An arginine on a strand of the target, the Surface-adhesin protein E-like domain-containing protein from Brevundimonas, met the starting binder in three ways at once: through a backbone hydrogen bond, side-chain packing and a salt bridge. The binder was an 82-residue minibinder. All structures and binding outcomes described here were computed, not measured.

Target sequence: MRTRYRLNTLAAMSGALALAGPVSAQEAVPPAPAPPESSTQTPAPAGSDWWVFSRSDQRGYLIDVNSIARTGDELTVTIARVPRQGDPTDYSHTRDVFGIRCAARETHVDQAMDVFEDGEPTEAYATGEPWEAIRPGSLDEGARVIACEDRRPPGPSYPSVNAWIDAGRP

Starting binder: MEIEEFEFKNTEEMENDEEMKKVPDFEGVADRIKEGLKKGIKVLEGFLINEEGEPFFLHIEIEKLSKESFKVKLTKLTDEDR

Folding the sequences together gives this model.
């Protein structure tokens, strides 16, 4: 048994800022922003922003915080399940789109897809899984904390799952 | 960041240990360690929730010492450590 210490750690708050695309010439809804310029304003996404939120020596679990799509008290978020070991250029893995009910603390896998060795995803398919209560200590609880409470694990984050694999799957 | 280390003869000893039971989210931690031992996993990490509902990030290292005995090292970060 060892003594507990509080150590100063970084706030893992660095997010990739969206790259602005070329001039918008569309009648798309972005020109009608909400009146308050609050932090809830939706900037153009920079693409993916993947954080390792759970891992073992067999698997890494990454969550794309730029994939969070909120509708009322529910949201969806994309999670990657990636082998922790493999050929440095084998980008194969599985992605799940989790549905999360933040207040009810329920979750299910809404959709799933495979990603091929070249990093190309297949077409997503609906899983038909029922909503279930989020168990204490589960992977799903980690996803809820990140998506519902805006918490982040220690960094760094990655612009793609491929980038995490290229970095050695740390 | 908080670090705790334990050594156990088997998982039954872990589940009955008075100091291990004080680890936040003991049931979640114990379940992860037992699964890791069964699957031969040496490193696990993820978010857990303490008694007060506060999330913390836990890193678990498992070192098998014999057929049944093992060491675990728990490294904890909380948002209060920022």

That arginine was R55, and its partner was E45 on the binder's second strand. Nearby, binder V43 paired backbones with target D57. Binder F47 lay against target G142, V145, I146, R152 and P153, while binder F57 covered target F53, P153 and P154. From the binder's third helix, D31 formed a salt bridge with target R135.

Each candidate was made from the best design so far, called the parent, and compared with it. All mutations were in the binder.

## Candidate 1

K to Y at position 39, with R to T at position 82, left predicted affinity about as it was. Residue 39, in the third helix, hydrogen-bonded to target Q58 through its backbone, which tyrosine did just as lysine had. At the C-terminus, R82 had no steady contact, whereas T82 rested on target P154 in a shifted pose. The added contact brought no net gain, and neither mutation was kept.

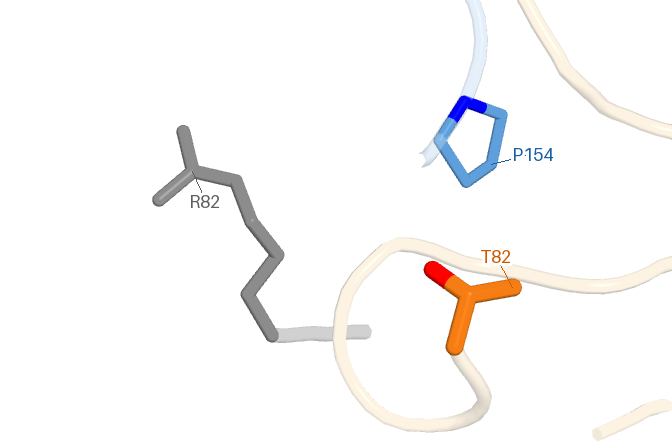
R to T at position 82, with the old binder laid onto the new pose, the old side chain in gray, the new one in orange and target P154 in blue. These views use one predicted model apiece and draw its polar contacts as dashes; some don't hold up in repeat predictions, and the text doesn't count them.

## Candidate 2

According to the prediction, E to P at position 27 together with N to D at position 50 made the binder better at holding the target. P27, in the third helix, only grazed target P136, where E27 had made no steady contact. Position 50, on the second strand, had no steady partner before or after. The pose shifted: binder I49 replaced binder P55 against target R151, and binder R32 lost its hydrogen bond to the backbone of target G137.

Proline restricts the backbone and may have steadied the local structure, but neither mutation was tested alone. This candidate became the parent.

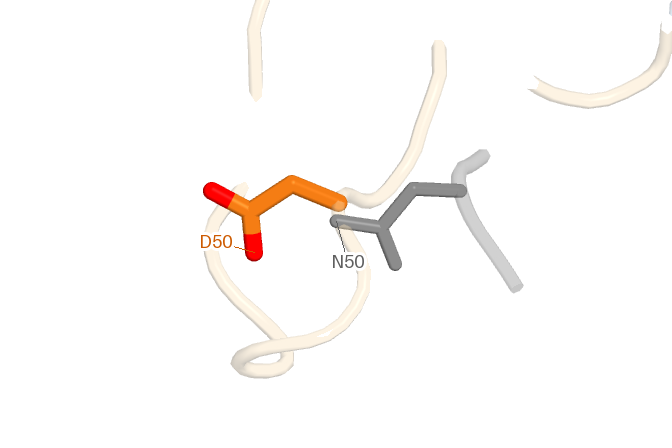
N to D at position 50, with the old binder laid onto the new pose and no target residue close enough to draw.

## Candidate 3

Given I to W at position 3, the candidate was expected to roughly equal the parent in binding. On the first strand, I3 had brushed target Y5, R6 and L7. The larger tryptophan packed against Y5 as the pose moved, but this aromatic contact gave no evident advantage, and the parent stayed.

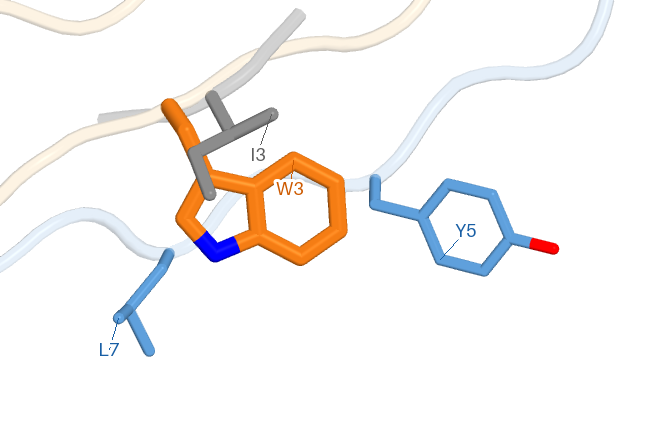
I to W at position 3, beside target Y5 and L7.

## Candidate 4

With V to I at position 43, one would have expected binding about as tight as the parent's. Although the pose shifted, both residues made the same backbone hydrogen bond with target D57. Both are beta-branched and suit a strand, which probably made them interchangeable here. V43 was retained.

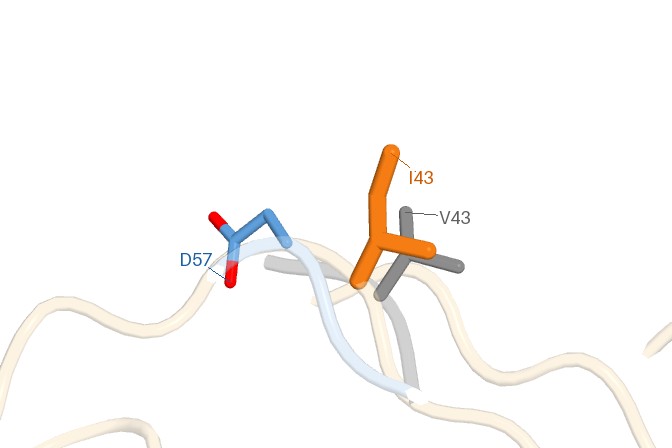
V to I at position 43, beside target D57.

## Candidate 5

I to M at position 41 left predicted affinity essentially unchanged. This loop residue lay against target Q58 with either hydrophobic side chain. In the adjusted pose, binder R32 gained hydrogen bonds to the backbone of target G137 and S138, and binder R82 gained one to that of target G155. These did not add up to an improvement, and the mutation was dropped.

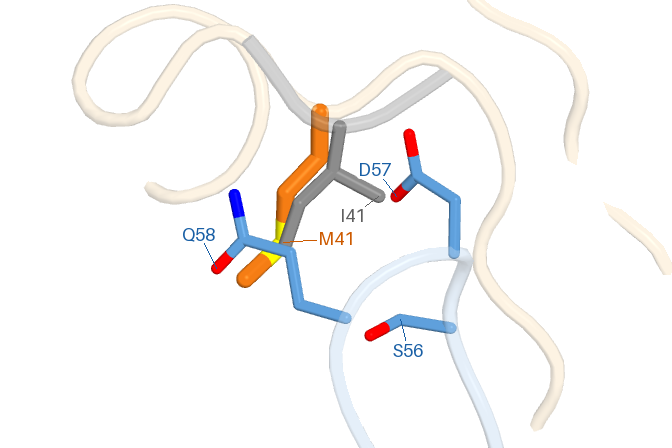
I to M at position 41, with target S56, D57 and Q58.

## Candidate 6

According to the prediction, E to D at position 19 plus K to Y at position 39 made the binder no better or worse at holding the target. In the second helix, E19 had hardly reached target R2. With the pose shifted, the shorter D19 formed salt bridges with target R2 and R4 and packed against R4, while Y39 kept the backbone bond to target Q58. The contacts did not explain why the new charge pairs gave no benefit. Neither mutation was carried forward.

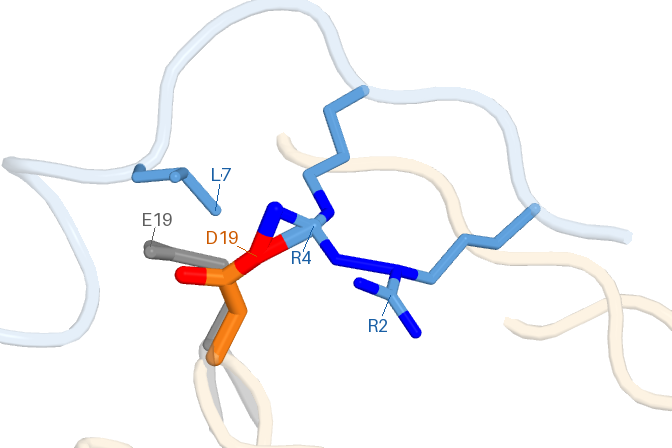
E to D at position 19, with target R2, R4 and L7 and the old binder laid onto the new pose.

## Candidate 7

Given E to V at position 7, the candidate was expected to match the parent in binding. E7, on the first strand, had skimmed target M1 and R2. Valine added only a faint touch on target T3 as the pose moved, so this position seemed too peripheral for the lost charge to matter. The parent was unchanged.

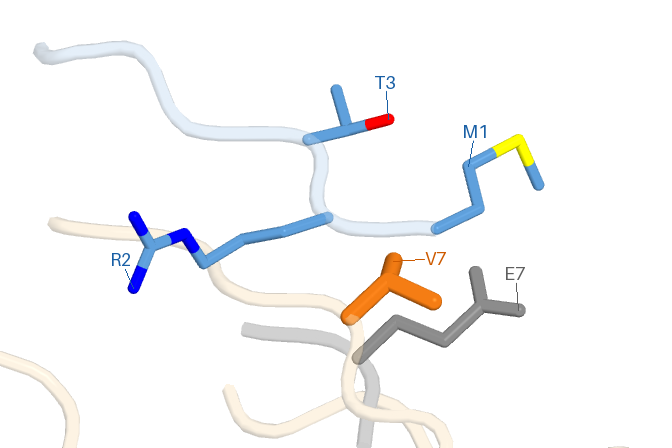
E to V at position 7, near target M1, R2 and T3.

## Candidate 8

One would have expected the candidate with D to K at position 79 to bind about as tightly as the parent. In the binder's C-terminal loop, both residues made only glancing contact with target P154. Tolerance of a charge reversal suggested that no important charge pair depended on this position. D79 stayed.

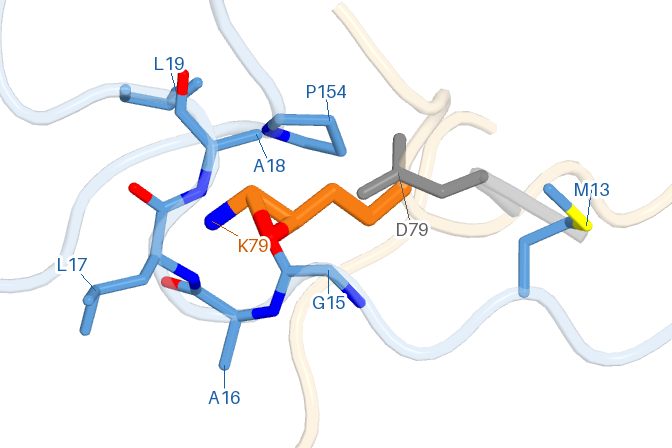
D to K at position 79, with target P154, M13 and G15 through L19.

## Candidate 9

E to Q at position 45, combined with D to K at position 79, left predicted affinity about where it was. Q45 preserved the backbone hydrogen bonds to target S54 and R55 and the packing against R55, while a neutral hydrogen bond replaced the salt bridge. K79 had no steady contact, and binder R82 gained a hydrogen bond to the backbone of target G155.

Since K79 alone had been neutral, the charge at position 45 appeared dispensable when a similarly shaped polar residue took over. Neither mutation was kept.

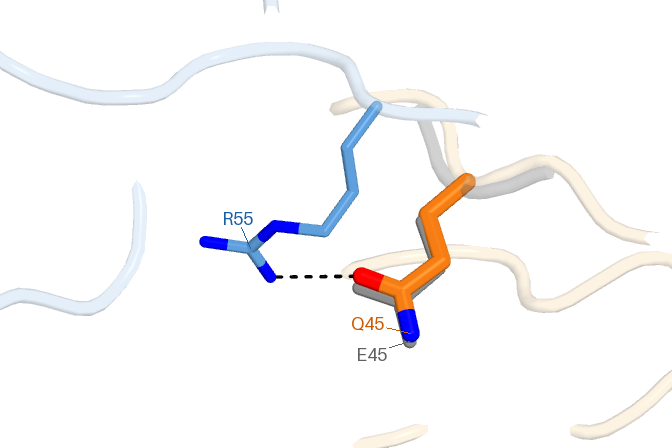
E to Q at position 45, beside target R55.

## Candidate 10

According to the prediction, E to I at position 13 with E to H at position 45 made the binder far worse at holding the target. In the parent, E13 in the first helix had only brushed target M1, whereas E45 was closely engaged with target S54 and R55. The candidate could not be placed reliably on the target, so there were no new contacts to read.

A histidine ring may have fitted against R55 less well than flexible glutamate or glutamine, though an effect of I13 on the fold could not be excluded. Both mutations were discarded.

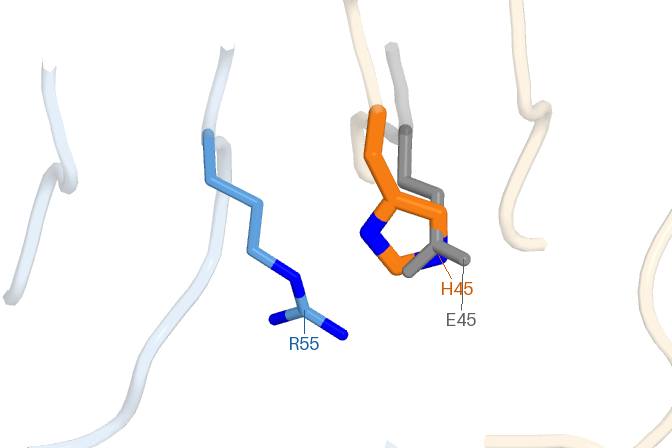
E to H at position 45, beside target R55.

## Candidate 11

Given E to D at position 2, the candidate was expected to bind on a par with the parent. E2, on the first strand, had lightly touched target R6 and N8. The shorter aspartate had no steady partner in the shifted pose, but there had apparently been little to lose. The parent stayed.

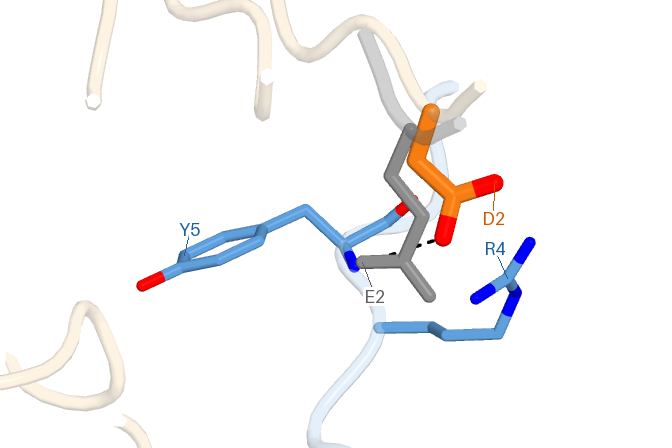
E to D at position 2, with target R4 and Y5 and the old binder laid onto the new pose.

## Candidate 12

With D to G at position 25, one would have expected much tighter binding than the parent's. D25, in the loop before the third helix, had pressed against target P136 and G137, which glycine only grazed. The pose shifted, binder P27 settled against target R135, and binder E5 gained packing and a hydrogen bond with target Y5.

A carboxylate is costly to shield from water against residues that offer no positive charge. Removing it may have relieved that cost, or glycine's flexibility may have let the helix seat better. This candidate became the parent.

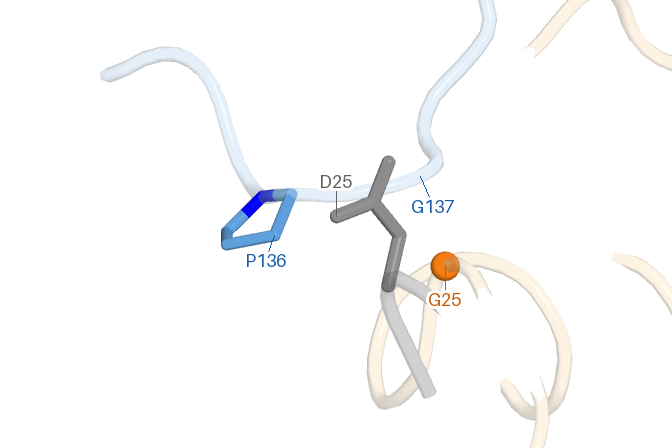
D to G at position 25, beside target P136 and G137.

## Candidate 13

E to D at position 2, with D to L at position 81, left predicted affinity much as it was. In this parent, E2 formed a salt bridge with target R6, and D81 in the tail just reached target A12. Neither replacement held a steady contact, and binder E5 lost its grip on target Y5. These contacts with the target's N-terminal stretch therefore seemed to contribute little. Neither mutation was adopted.

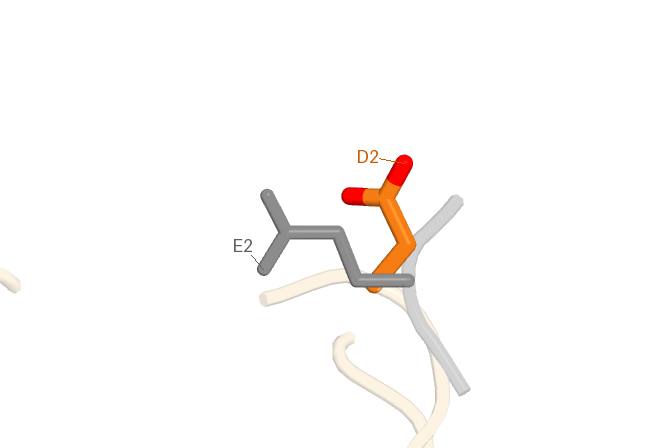
E to D at position 2, with the old binder laid onto the new pose and no target residue near enough to show.

## Candidate 14

According to the prediction, F to Y at position 6 and I to E at position 41 together made the binder worse at holding the target. F6, on the first strand, had packed against target R2, but Y6 had no steady contact. E41 kept isoleucine's packing against target S56 and Q58 and added a hydrogen bond to S56. As the pose moved, binder V43 gained a backbone hydrogen bond to target D57, and binder E5 came away from target Y5.

The new bonds may not have repaid the cost of partly burying a charge, or the tyrosine hydroxyl may have disturbed the first strand. The two effects were not separated, and the parent was kept.

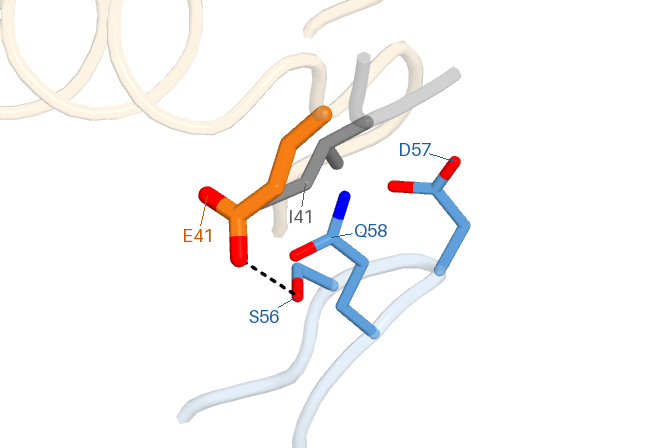
I to E at position 41, with target S56, D57 and Q58.

## Candidate 15

Given G to I at position 46, the candidate was expected to bind about as well as the parent. On the second strand, G46 had made slight contact with target F53 and S54, and isoleucine extended this to G137. Binder I3 paired backbones with target Y5, and binder E4 and E5 packed against target R4 and T3, respectively. However, E5 lost its hydrogen bond to target Y5, and binder L44 left target S56. Gains and losses may have cancelled, and G46 was retained.

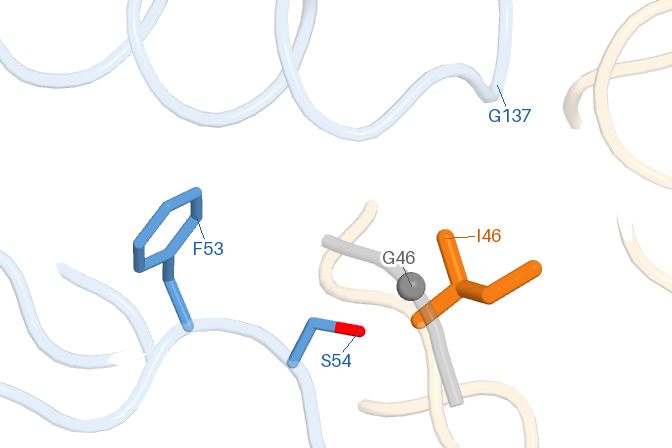
G to I at position 46, with target F53, S54 and G137.

## Candidate 16

One would have expected the candidate with R to L at position 82 to bind more tightly than the parent. The terminal arginine had only skimmed target G155 and P156, whereas leucine packed against target P154, whose nonpolar ring suits an aliphatic partner. Threonine had also reached P154 in candidate 1 without a gain. Leucine's larger hydrophobic surface may account for the difference, although that earlier candidate had another parent and a second mutation. L82 was carried forward into the new parent.

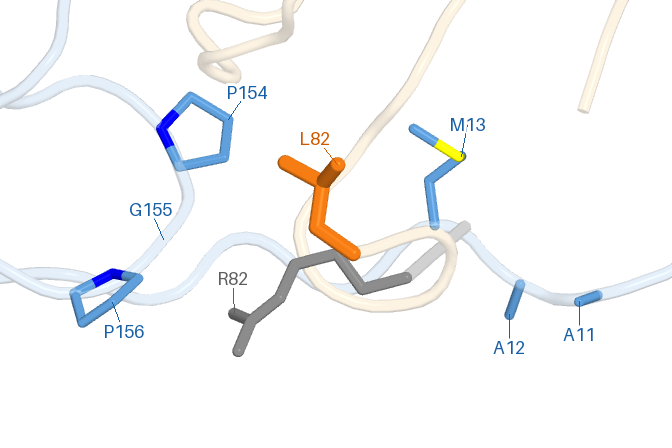
R to L at position 82, with target A11 through M13 and P154 through P156.

## Candidate 17

G to L at position 28 weakened predicted affinity. G28, in the third helix, had made a backbone-to-backbone hydrogen bond with target P136. Leucine gave this up and lay against target G137 and S138. Binder V43 gained packing against target D57, but binder P27 lost its packing with target P136, and binder R32 and K39 lost their hydrogen bonds to target S54 and Q58, respectively. The bulky side chain probably wedged the helix away from a surface that glycine could approach closely. The mutation was dropped.

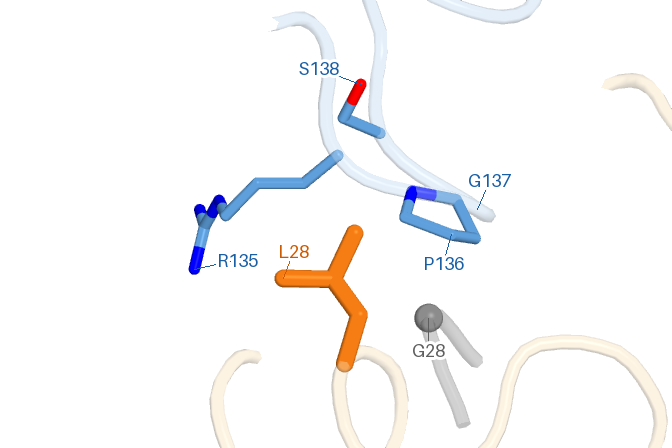
G to L at position 28, with target R135, P136, G137 and S138.

## The design and its site

The best design overall was candidate 16, predicted to bind far better than the start and with a confidently modelled interface. It carried D to G at position 25, E to P at position 27, N to D at position 50 and R to L at position 82.

Final binder: MEIEEFEFKNTEEMENDEEMKKVPGFPGVADRIKEGLKKGIKVLEGFLIDEEGEPFFLHIEIEKLSKESFKVKLTKLTDEDL

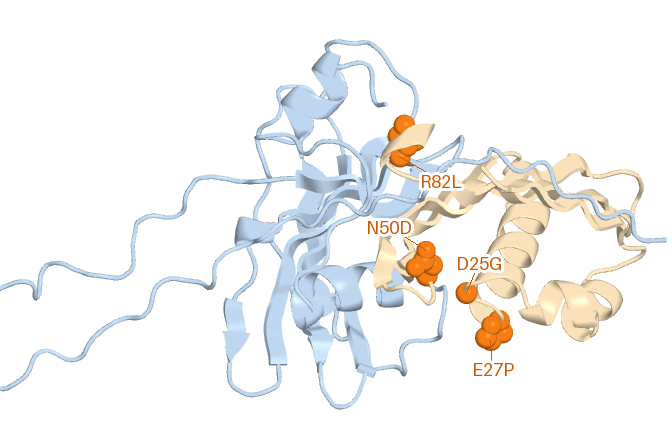
The whole final complex, with the target in pale blue, the binder in pale orange and the side chains that differ from the start as orange spheres.

The predictions favored a binder that paired a strand with target F53 through D57, using the backbones of positions 43, 45 and 47. Valine or isoleucine served at 43, and glutamate or glutamine at 45, opposite target R55. Isoleucine or methionine suited position 41, beside target Q58. Binder F47, I49, P55 and F57 covered the largely nonpolar patch around target F53, V145, I146, P153 and P154, although these positions were never varied. Leucine at 82 added favorably to that cover.

Against the target loop from R135 to S138, the predictions favored a close approach, with glycine at binder positions 25 and 28 and the D31 salt bridge to R135 in place. Proline at 27 was supported only in combination with aspartate at 50. Contacts with the target's N-terminal stretch often came and went with little predicted effect.

The predictions argued against aspartate at 25 and a bulky residue such as leucine at 28. They also disfavored Y6 together with E41 and, most strongly, I13 together with H45.